# Antibody loops against a biotin attachment protein

The target was a biotin attachment protein from Comamonadaceae, or possibly one domain of it: MNITLPDAAWEGVEASVEALVDRWLVQEGDTVRQCQPLATVVLVKASQDIEAPMNGRVTHILVTAGHTFHRGQPIATLERLP

The starting antibody Fv, numbered sequentially along each chain, was: VH: QVQLVQSGAEVRKPGASVKVSCKASGDDFSYYRLSWVRQAPGQGLEWMGGIIVEYDFLNYAQAFQGRVTITANESTSTAYMELSSLRSEDTAIYYCARENKKGWVLGYWGAGTLVTVSS VL: DIQMTQSPSTLSASIGDRVTITCRASEGVGGFLAWYQQKPGKAPKLLIYKGSNLASGAPSRFSGSGSGTDFTLTISSLQPDDFATYYCQQIKSPTWTFGGGTKLEIK

The predicted pose of the binder on its target:
Amino acid sequence: MNITLPDAAWEGVEASVEALVDRWLVQEGDTVRQCQPLATVVLVKASQDIEAPMNGRVTHILVTAGHTFHRGQPIATLERLP
Amino acid sequence: QVQLVQSGAEVRKPGASVKVSCKASGDDFSYYRLSWVRQAPGQGLEWMGGIIVEYDFLNYAQAFQGRVTITANESTSTAYMELSSLRSEDTAIYYCARENKKGWVLGYWGAGTLVTVSS
Amino acid sequence: DIQMTQSPSTLSASIGDRVTITCRASEGVGGFLAWYQQKPGKAPKLLIYKGSNLASGAPSRFSGSGSGTDFTLTISSLQPDDFATYYCQQIKSPTWTFGGGTKLEIK
């Protein structure tokens, strides 16, 4: 499944504005639990975490730290685990 | 076309500091990562640090932490690198380089600034 | 910081040879690796980005492969213009690092 910065975080933000991945808290191959922080991002001068939506394994990191992404853009992929 | 124009060659004595400038032409200076890379004579490339002004995103290589300061002036589209407590081993060409967002890599390079540290 | 180890440090080869240069990361970098070519007295030029993508203007005889920790730059048929030093670079972490370089000398 694709990991995104949830739409709620973009409410009131102009469509052309991008967020930056400040750092990754996990690596590809890591097992994560639901609600575990995966990355810290910056949007409109405000820092926030992107959390795992479910228990899983991080399969791919798509946007590395120091790079920007737009609303709806996947920044990682997660494989569901029990 | 993005162009990076660097300041001229510098000569310094050990223990001094040097500040090198890099003026970027083109749009969106504040949105692209600008990095400093050095190369001592006959040696390899060494990433020193980089800045994205818009996001206050600033990182230094561990080897230069505490000696290097990277700043930028958004109104003049100019980045600066200052290296303090100079040693003869710091004699090198210092490049500024800007990321190419398509590849997230250093796609644009300045011509380099020679810094010579000698007594 | 992630350490990047290139090998060999120097390579001699003949025009027409297939040349392989390797780069190993101290930890996994996924596909976030670039290759640069540098000729004497010039700034480096981008050849390969994200492990295997050929940069605009780079000759098609260059290819990149690998992921994780082990990466390869291949020149399928060496040309006189390919005499240069080649560097890998990881962009996985916010503190970027270069490999030590591989100097390619034409016999």

Every structure and outcome here was computed, and none was measured.

## Around CDR-H2

The first design combined heavy-chain D56L and F57S with light-chain K92R, and was a poorer predicted binder than the starting antibody. Heavy-chain F57 had rested against target L20, D22 and G66, while the other two positions only grazed the target. The variant could not be placed reliably, but serine would plausibly leave much of that surface uncovered.

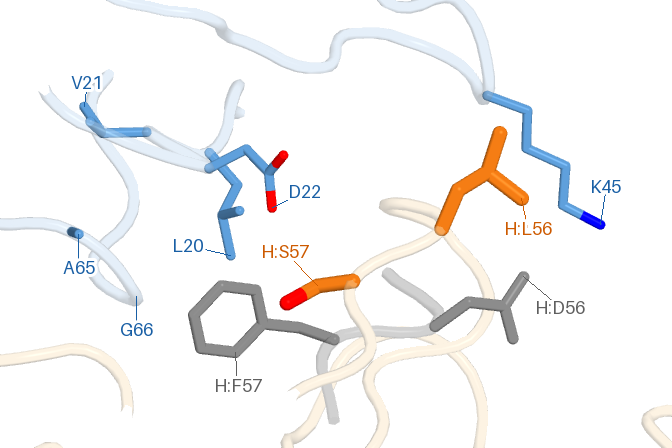
Heavy-chain F57S and D56L near target L20, D22 and K45, with old side chains gray, new ones orange and target residues blue. Here and below, any dashes link polar atoms that lie close in one sampled model; a bond that most other predictions lack is treated as absent in the text.

Heavy-chain Y55K, D56Y and K101S together were expected to hurt badly. Y55 had hydrogen-bonded to the backbone of target E18 and lain against L20, V42 and T68, whereas D56 and K101 made only glancing contact. No trustworthy complex emerged, though a charged lysine seems ill suited to that largely nonpolar patch.

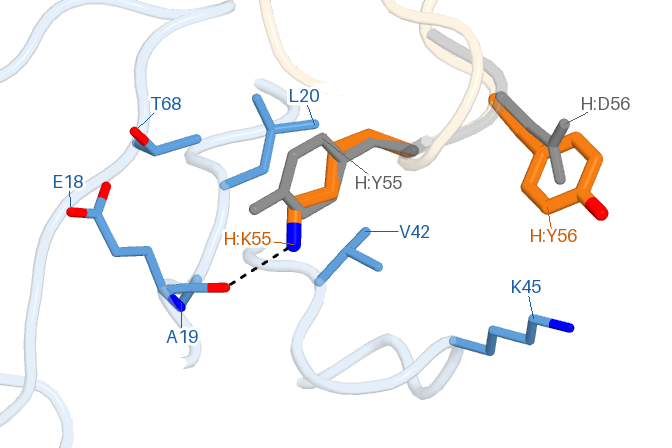
Heavy-chain Y55K and D56Y beside target E18, L20, V42 and K45.

Pairing heavy-chain F57Q with light-chain G30D gave a poorer predicted binder. Glutamine still reached target L20 but let go of D22 and G66, and the aspartate brought a negative charge close to target E28. Either could have outweighed the new contacts made by heavy-chain Y31. The starting antibody remained the incumbent.

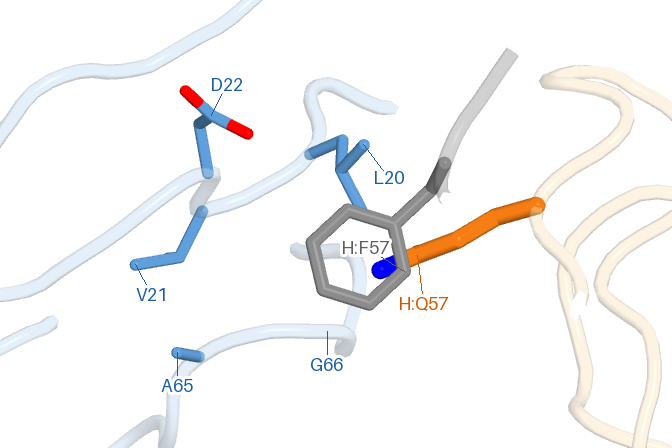
Heavy-chain F57Q with target L20, D22 and G66.

## CDR-H3 and target L62 to H67

Heavy-chain F57Y and W104Q were expected to help, and this design became the incumbent. W104 had simply leaned on target V63 and H67. Glutamine kept those contacts and added hydrogen bonds to the L62 and T64 backbones and to the T64 and H67 side chains, suggesting that this stretch suits a polar partner. Y57 still covered target L20 and G66.

Heavy-chain E54 lost its bond to target K45, while heavy-chain Y31 settled against target V17 and E18 and bonded to T68 through its backbone. Both shifts had also occurred in the previous design, so they hardly explain the gain.

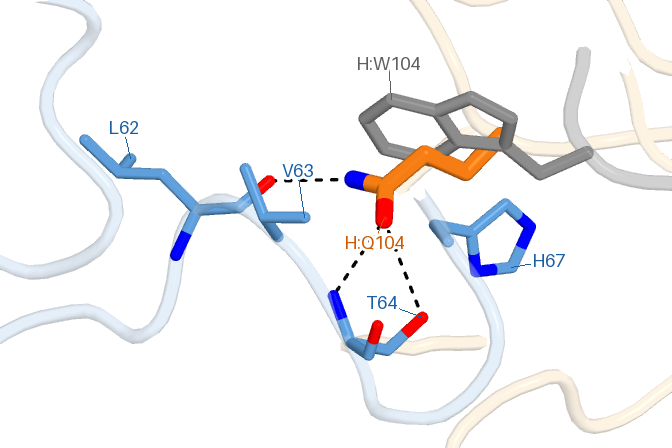
Heavy-chain W104Q among target L62, V63, T64 and H67.

Heavy-chain Y31K with Q104M made a poorer predicted binder than the new incumbent. Methionine is about as long as glutamine but lacks its amide, and it kept only packing against target H67. K31 merely brushed target E18, giving up V17 and T68. Both losses may have contributed.

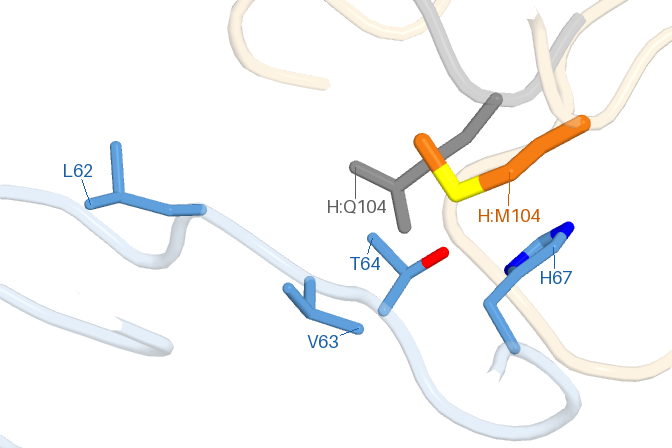
Heavy-chain Q104M facing target L62, T64 and H67.

## The heavy-chain tyrosines

A much poorer predicted binder came from heavy-chain Y31K and Y57I plus light-chain K92N. The swaps removed the rings lying on target V17 and E18 and on L20 and G66; K92 had only skimmed T64. Without a dependable model, the loss of flat packing surface was only a likely explanation.

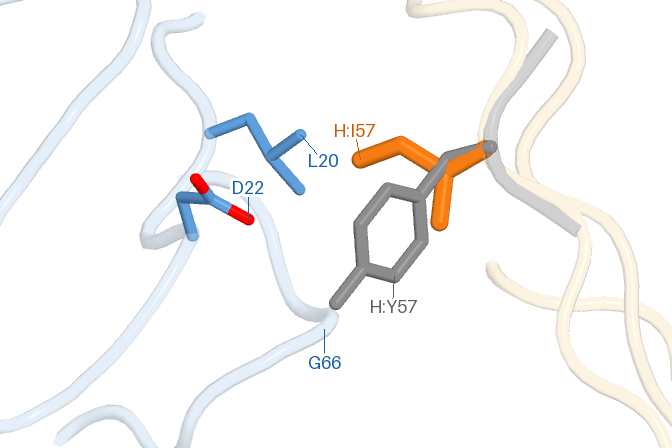
Heavy-chain Y57I, laid onto the earlier design's pose, near target L20, D22 and G66.

Heavy-chain Y31H and R33H were also expected to hurt greatly. R33 had sat at the fringe of target G66 and H67, and histidine offered a smaller, more polar ring in place of Y31. The binding position was too uncertain to show which mattered.

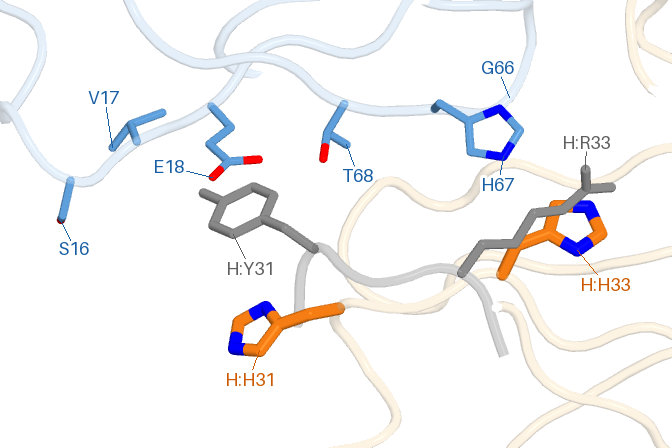
Heavy-chain Y31H and R33H near target V17, E18, H67 and T68.

Combining heavy-chain Y31L with light-chain K92E and P94D was expected to do serious harm. Besides removing the Y31 ring, it put an acid where P94 had rested on nonpolar target A65, and another beside T64. Extra negative charge may be unwelcome on this acidic target, but no reliable structure confirmed that.

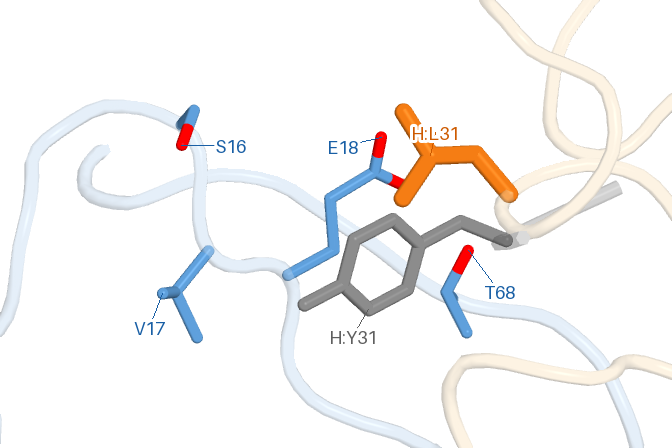
Heavy-chain Y31L, laid onto the earlier design's pose, beside target V17, E18 and T68.

Heavy-chain Y55H, joined by light-chain F32Y and K50N, produced a far poorer predicted binder. In the incumbent, Y55 hydrogen-bonded to the backbones of target E18, V42 and V44, F32 lay on I61 and T64, and K50 bonded to the L62 backbone. Shorter side chains at heavy-chain 55 and light-chain 50 might not reach those partners, though the variant's own contacts were unresolved.

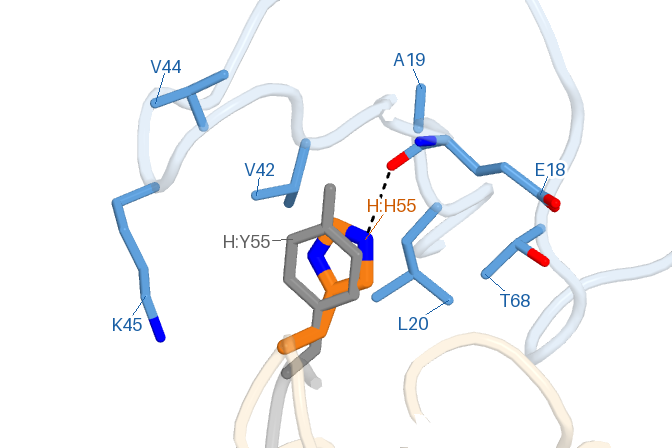
Heavy-chain Y55H with target E18, L20, V42 and V44.

The heavy-chain pair I52L and Y57R was expected to hurt severely. I52 had pressed against target T68, and Y57 against L20 and G66. Arginine might have paired with nearby target D22, but no convincing complex formed, perhaps because a flexible, charged side chain covers L20 poorly.

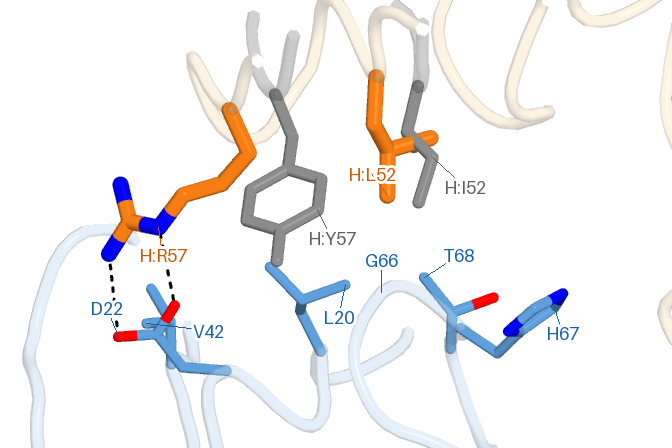
Heavy-chain Y57R and I52L around target L20, D22, G66 and T68.

With heavy-chain Y31W and Y57E, the antibody was again a much poorer predicted binder. Tryptophan added bulk beside target V17 and E18, while glutamate replaced the ring on L20 and could have repelled D22. These remained guesses, since the variant had no dependable placement.

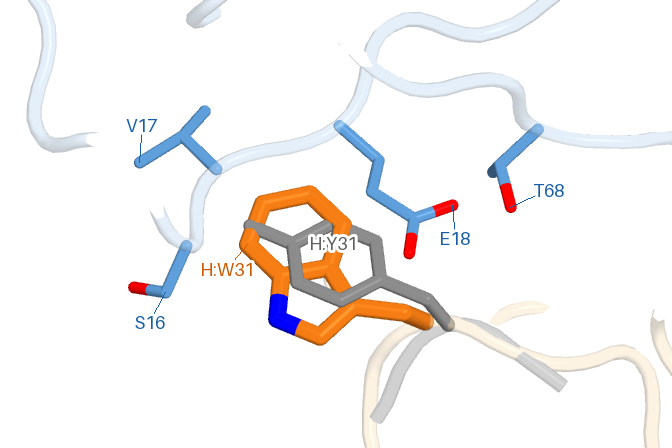
Heavy-chain Y31W next to target V17, E18 and T68.

## The light-chain edge near target E28

Heavy-chain Y55F with light-chain G30L left predicted binding about unchanged, and the incumbent stayed. Phenylalanine lost the hydrogen bonds to the target backbone but packed against A19, L20, V42 and T68. Heavy-chain K101 also lost its salt bridge to target E18 and its bond to T68. Meanwhile L30 leaned on target E28, which glycine had scarcely reached. Either the ring at heavy-chain 55 mattered more than its hydroxyl, or the leucine made up the difference.

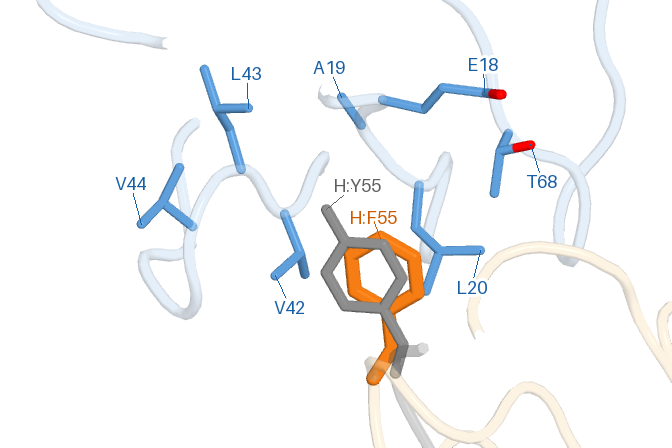
Heavy-chain Y55F against target A19, L20, V42 and T68.

Light-chain G30N and K92W yielded a better predicted binder, and both were carried forward. N30 touched target E28 and hydrogen-bonded to its backbone, without the like charge that aspartate had brought. Where lysine had only skimmed target T64, W92 bonded to it through its backbone and spread its ring over W24 and I61. Heavy-chain Q104 lost a bond to T64, but two marginal positions had become real contacts, which probably explains their joint benefit.

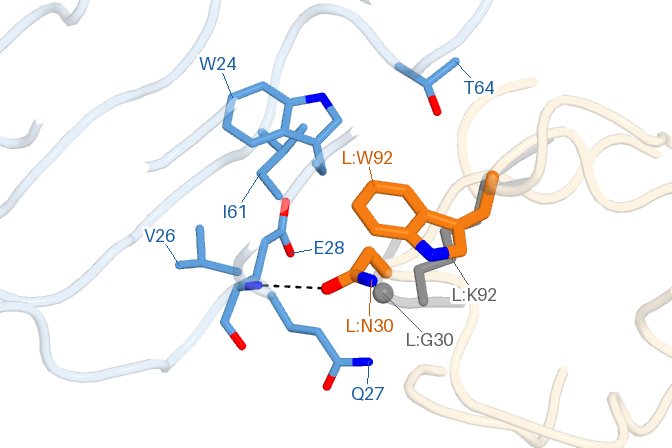
Light-chain K92W and G30N with target W24, E28, I61 and T64.

## CDR-H1 and CDR-H2

Heavy-chain S30G, I52V and V53P were expected to help, making this design the incumbent. Positions 30 and 53 had no lasting target contact before or after, and V52 touched target T68 more lightly than isoleucine had, so direct contacts do not explain the gain. Glycine and proline may have adjusted the loops' shapes. Heavy-chain Y57 now packed on target D22 and bonded to its backbone, and heavy-chain Q104 regained its bond to T64 as light-chain W92 lost its own.

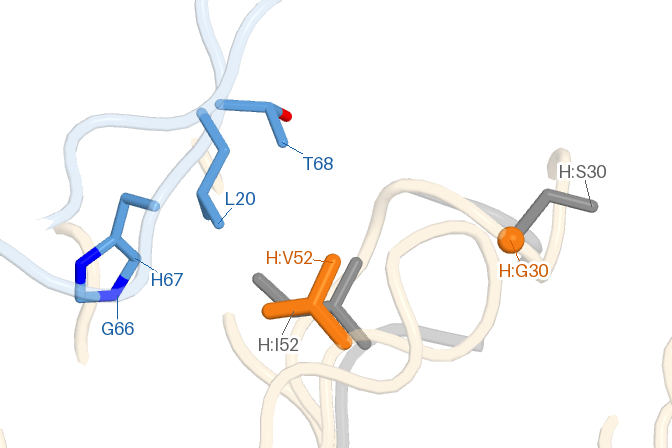
Heavy-chain I52V and S30G, with target L20, G66 and T68.

Swapping in heavy-chain Y31K, Y55F and Y57H was expected to hurt considerably. K31 formed a salt bridge with target E18 and bonded to the S16 backbone, but left V17 and T68. F55 lost the bonds to the target E18 and V44 backbones. H57 bonded to target D22 and kept L20, but left G66. The new polar contacts apparently could not replace what the tyrosines had supplied.

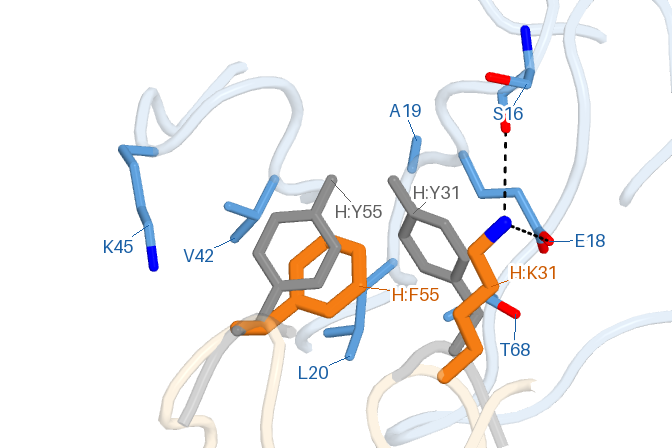
Heavy-chain Y55F and Y31K near target S16, E18, L20 and V42.

Heavy-chain Y31T, Y55F and Y57Q likewise made a far poorer predicted binder. T31 hardly reached target E18 and T68, F55 again packed without hydrogen bonds, and Q57 held only L20. Since Y55F had been tolerated in an earlier pairing, the shrunken contacts at 31 and 57 were the likelier cause.

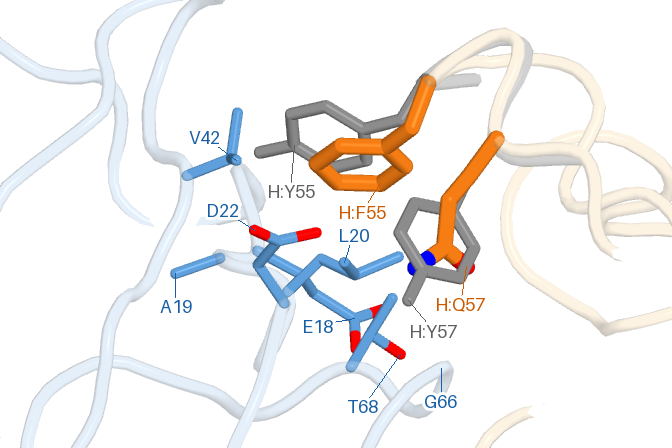
Heavy-chain Y55F and Y57Q beside target E18, L20, D22 and G66.

## What this target wants

The best design carried heavy-chain S30G, I52V, V53P, F57Y and W104Q with light-chain G30N and K92W. It was a far better predicted binder than the start, with a confidently modelled interface: VH: QVQLVQSGAEVRKPGASVKVSCKASGDDFGYYRLSWVRQAPGQGLEWMGGIVPEYDYLNYAQAFQGRVTITANESTSTAYMELSSLRSEDTAIYYCARENKKGQVLGYWGAGTLVTVSS VL: DIQMTQSPSTLSASIGDRVTITCRASEGVNGFLAWYQQKPGKAPKLLIYKGSNLASGAPSRFSGSGSGTDFTLTISSLQPDDFATYYCQQIWSPTWTFGGGTKLEIK

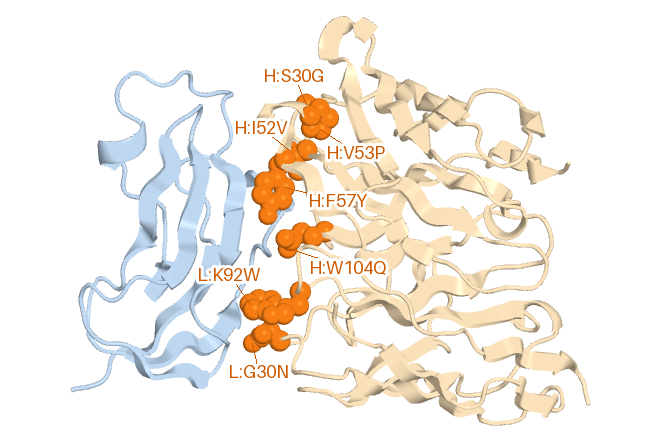
The whole final complex, with the target pale blue, the binder pale orange and side chains that differ from the start as orange spheres.

Because swaps always came in groups, the lessons for single positions are inferences. On the heavy chain, the predictions favor tyrosine at 31 against target V17, E18 and T68, and six-membered aromatic rings at 55 and 57, preferably tyrosine, over L20, V42 and G66. They also favor glutamine at 104 to hydrogen-bond along target L62 to H67, and keeping K101 opposite E18.

On the light chain, they favor a neutral amide at 30 beside target E28, with K50 supplying the opposite charge, and tryptophan at 92 over W24 and I61. F32, P94 and W96 complete the packing from target I61 to H67.

The predictions argue against acids near target E28 or D22, losing the amide at heavy-chain 104, and trading the heavy-chain rings for small or charged side chains, even when a new salt bridge appears.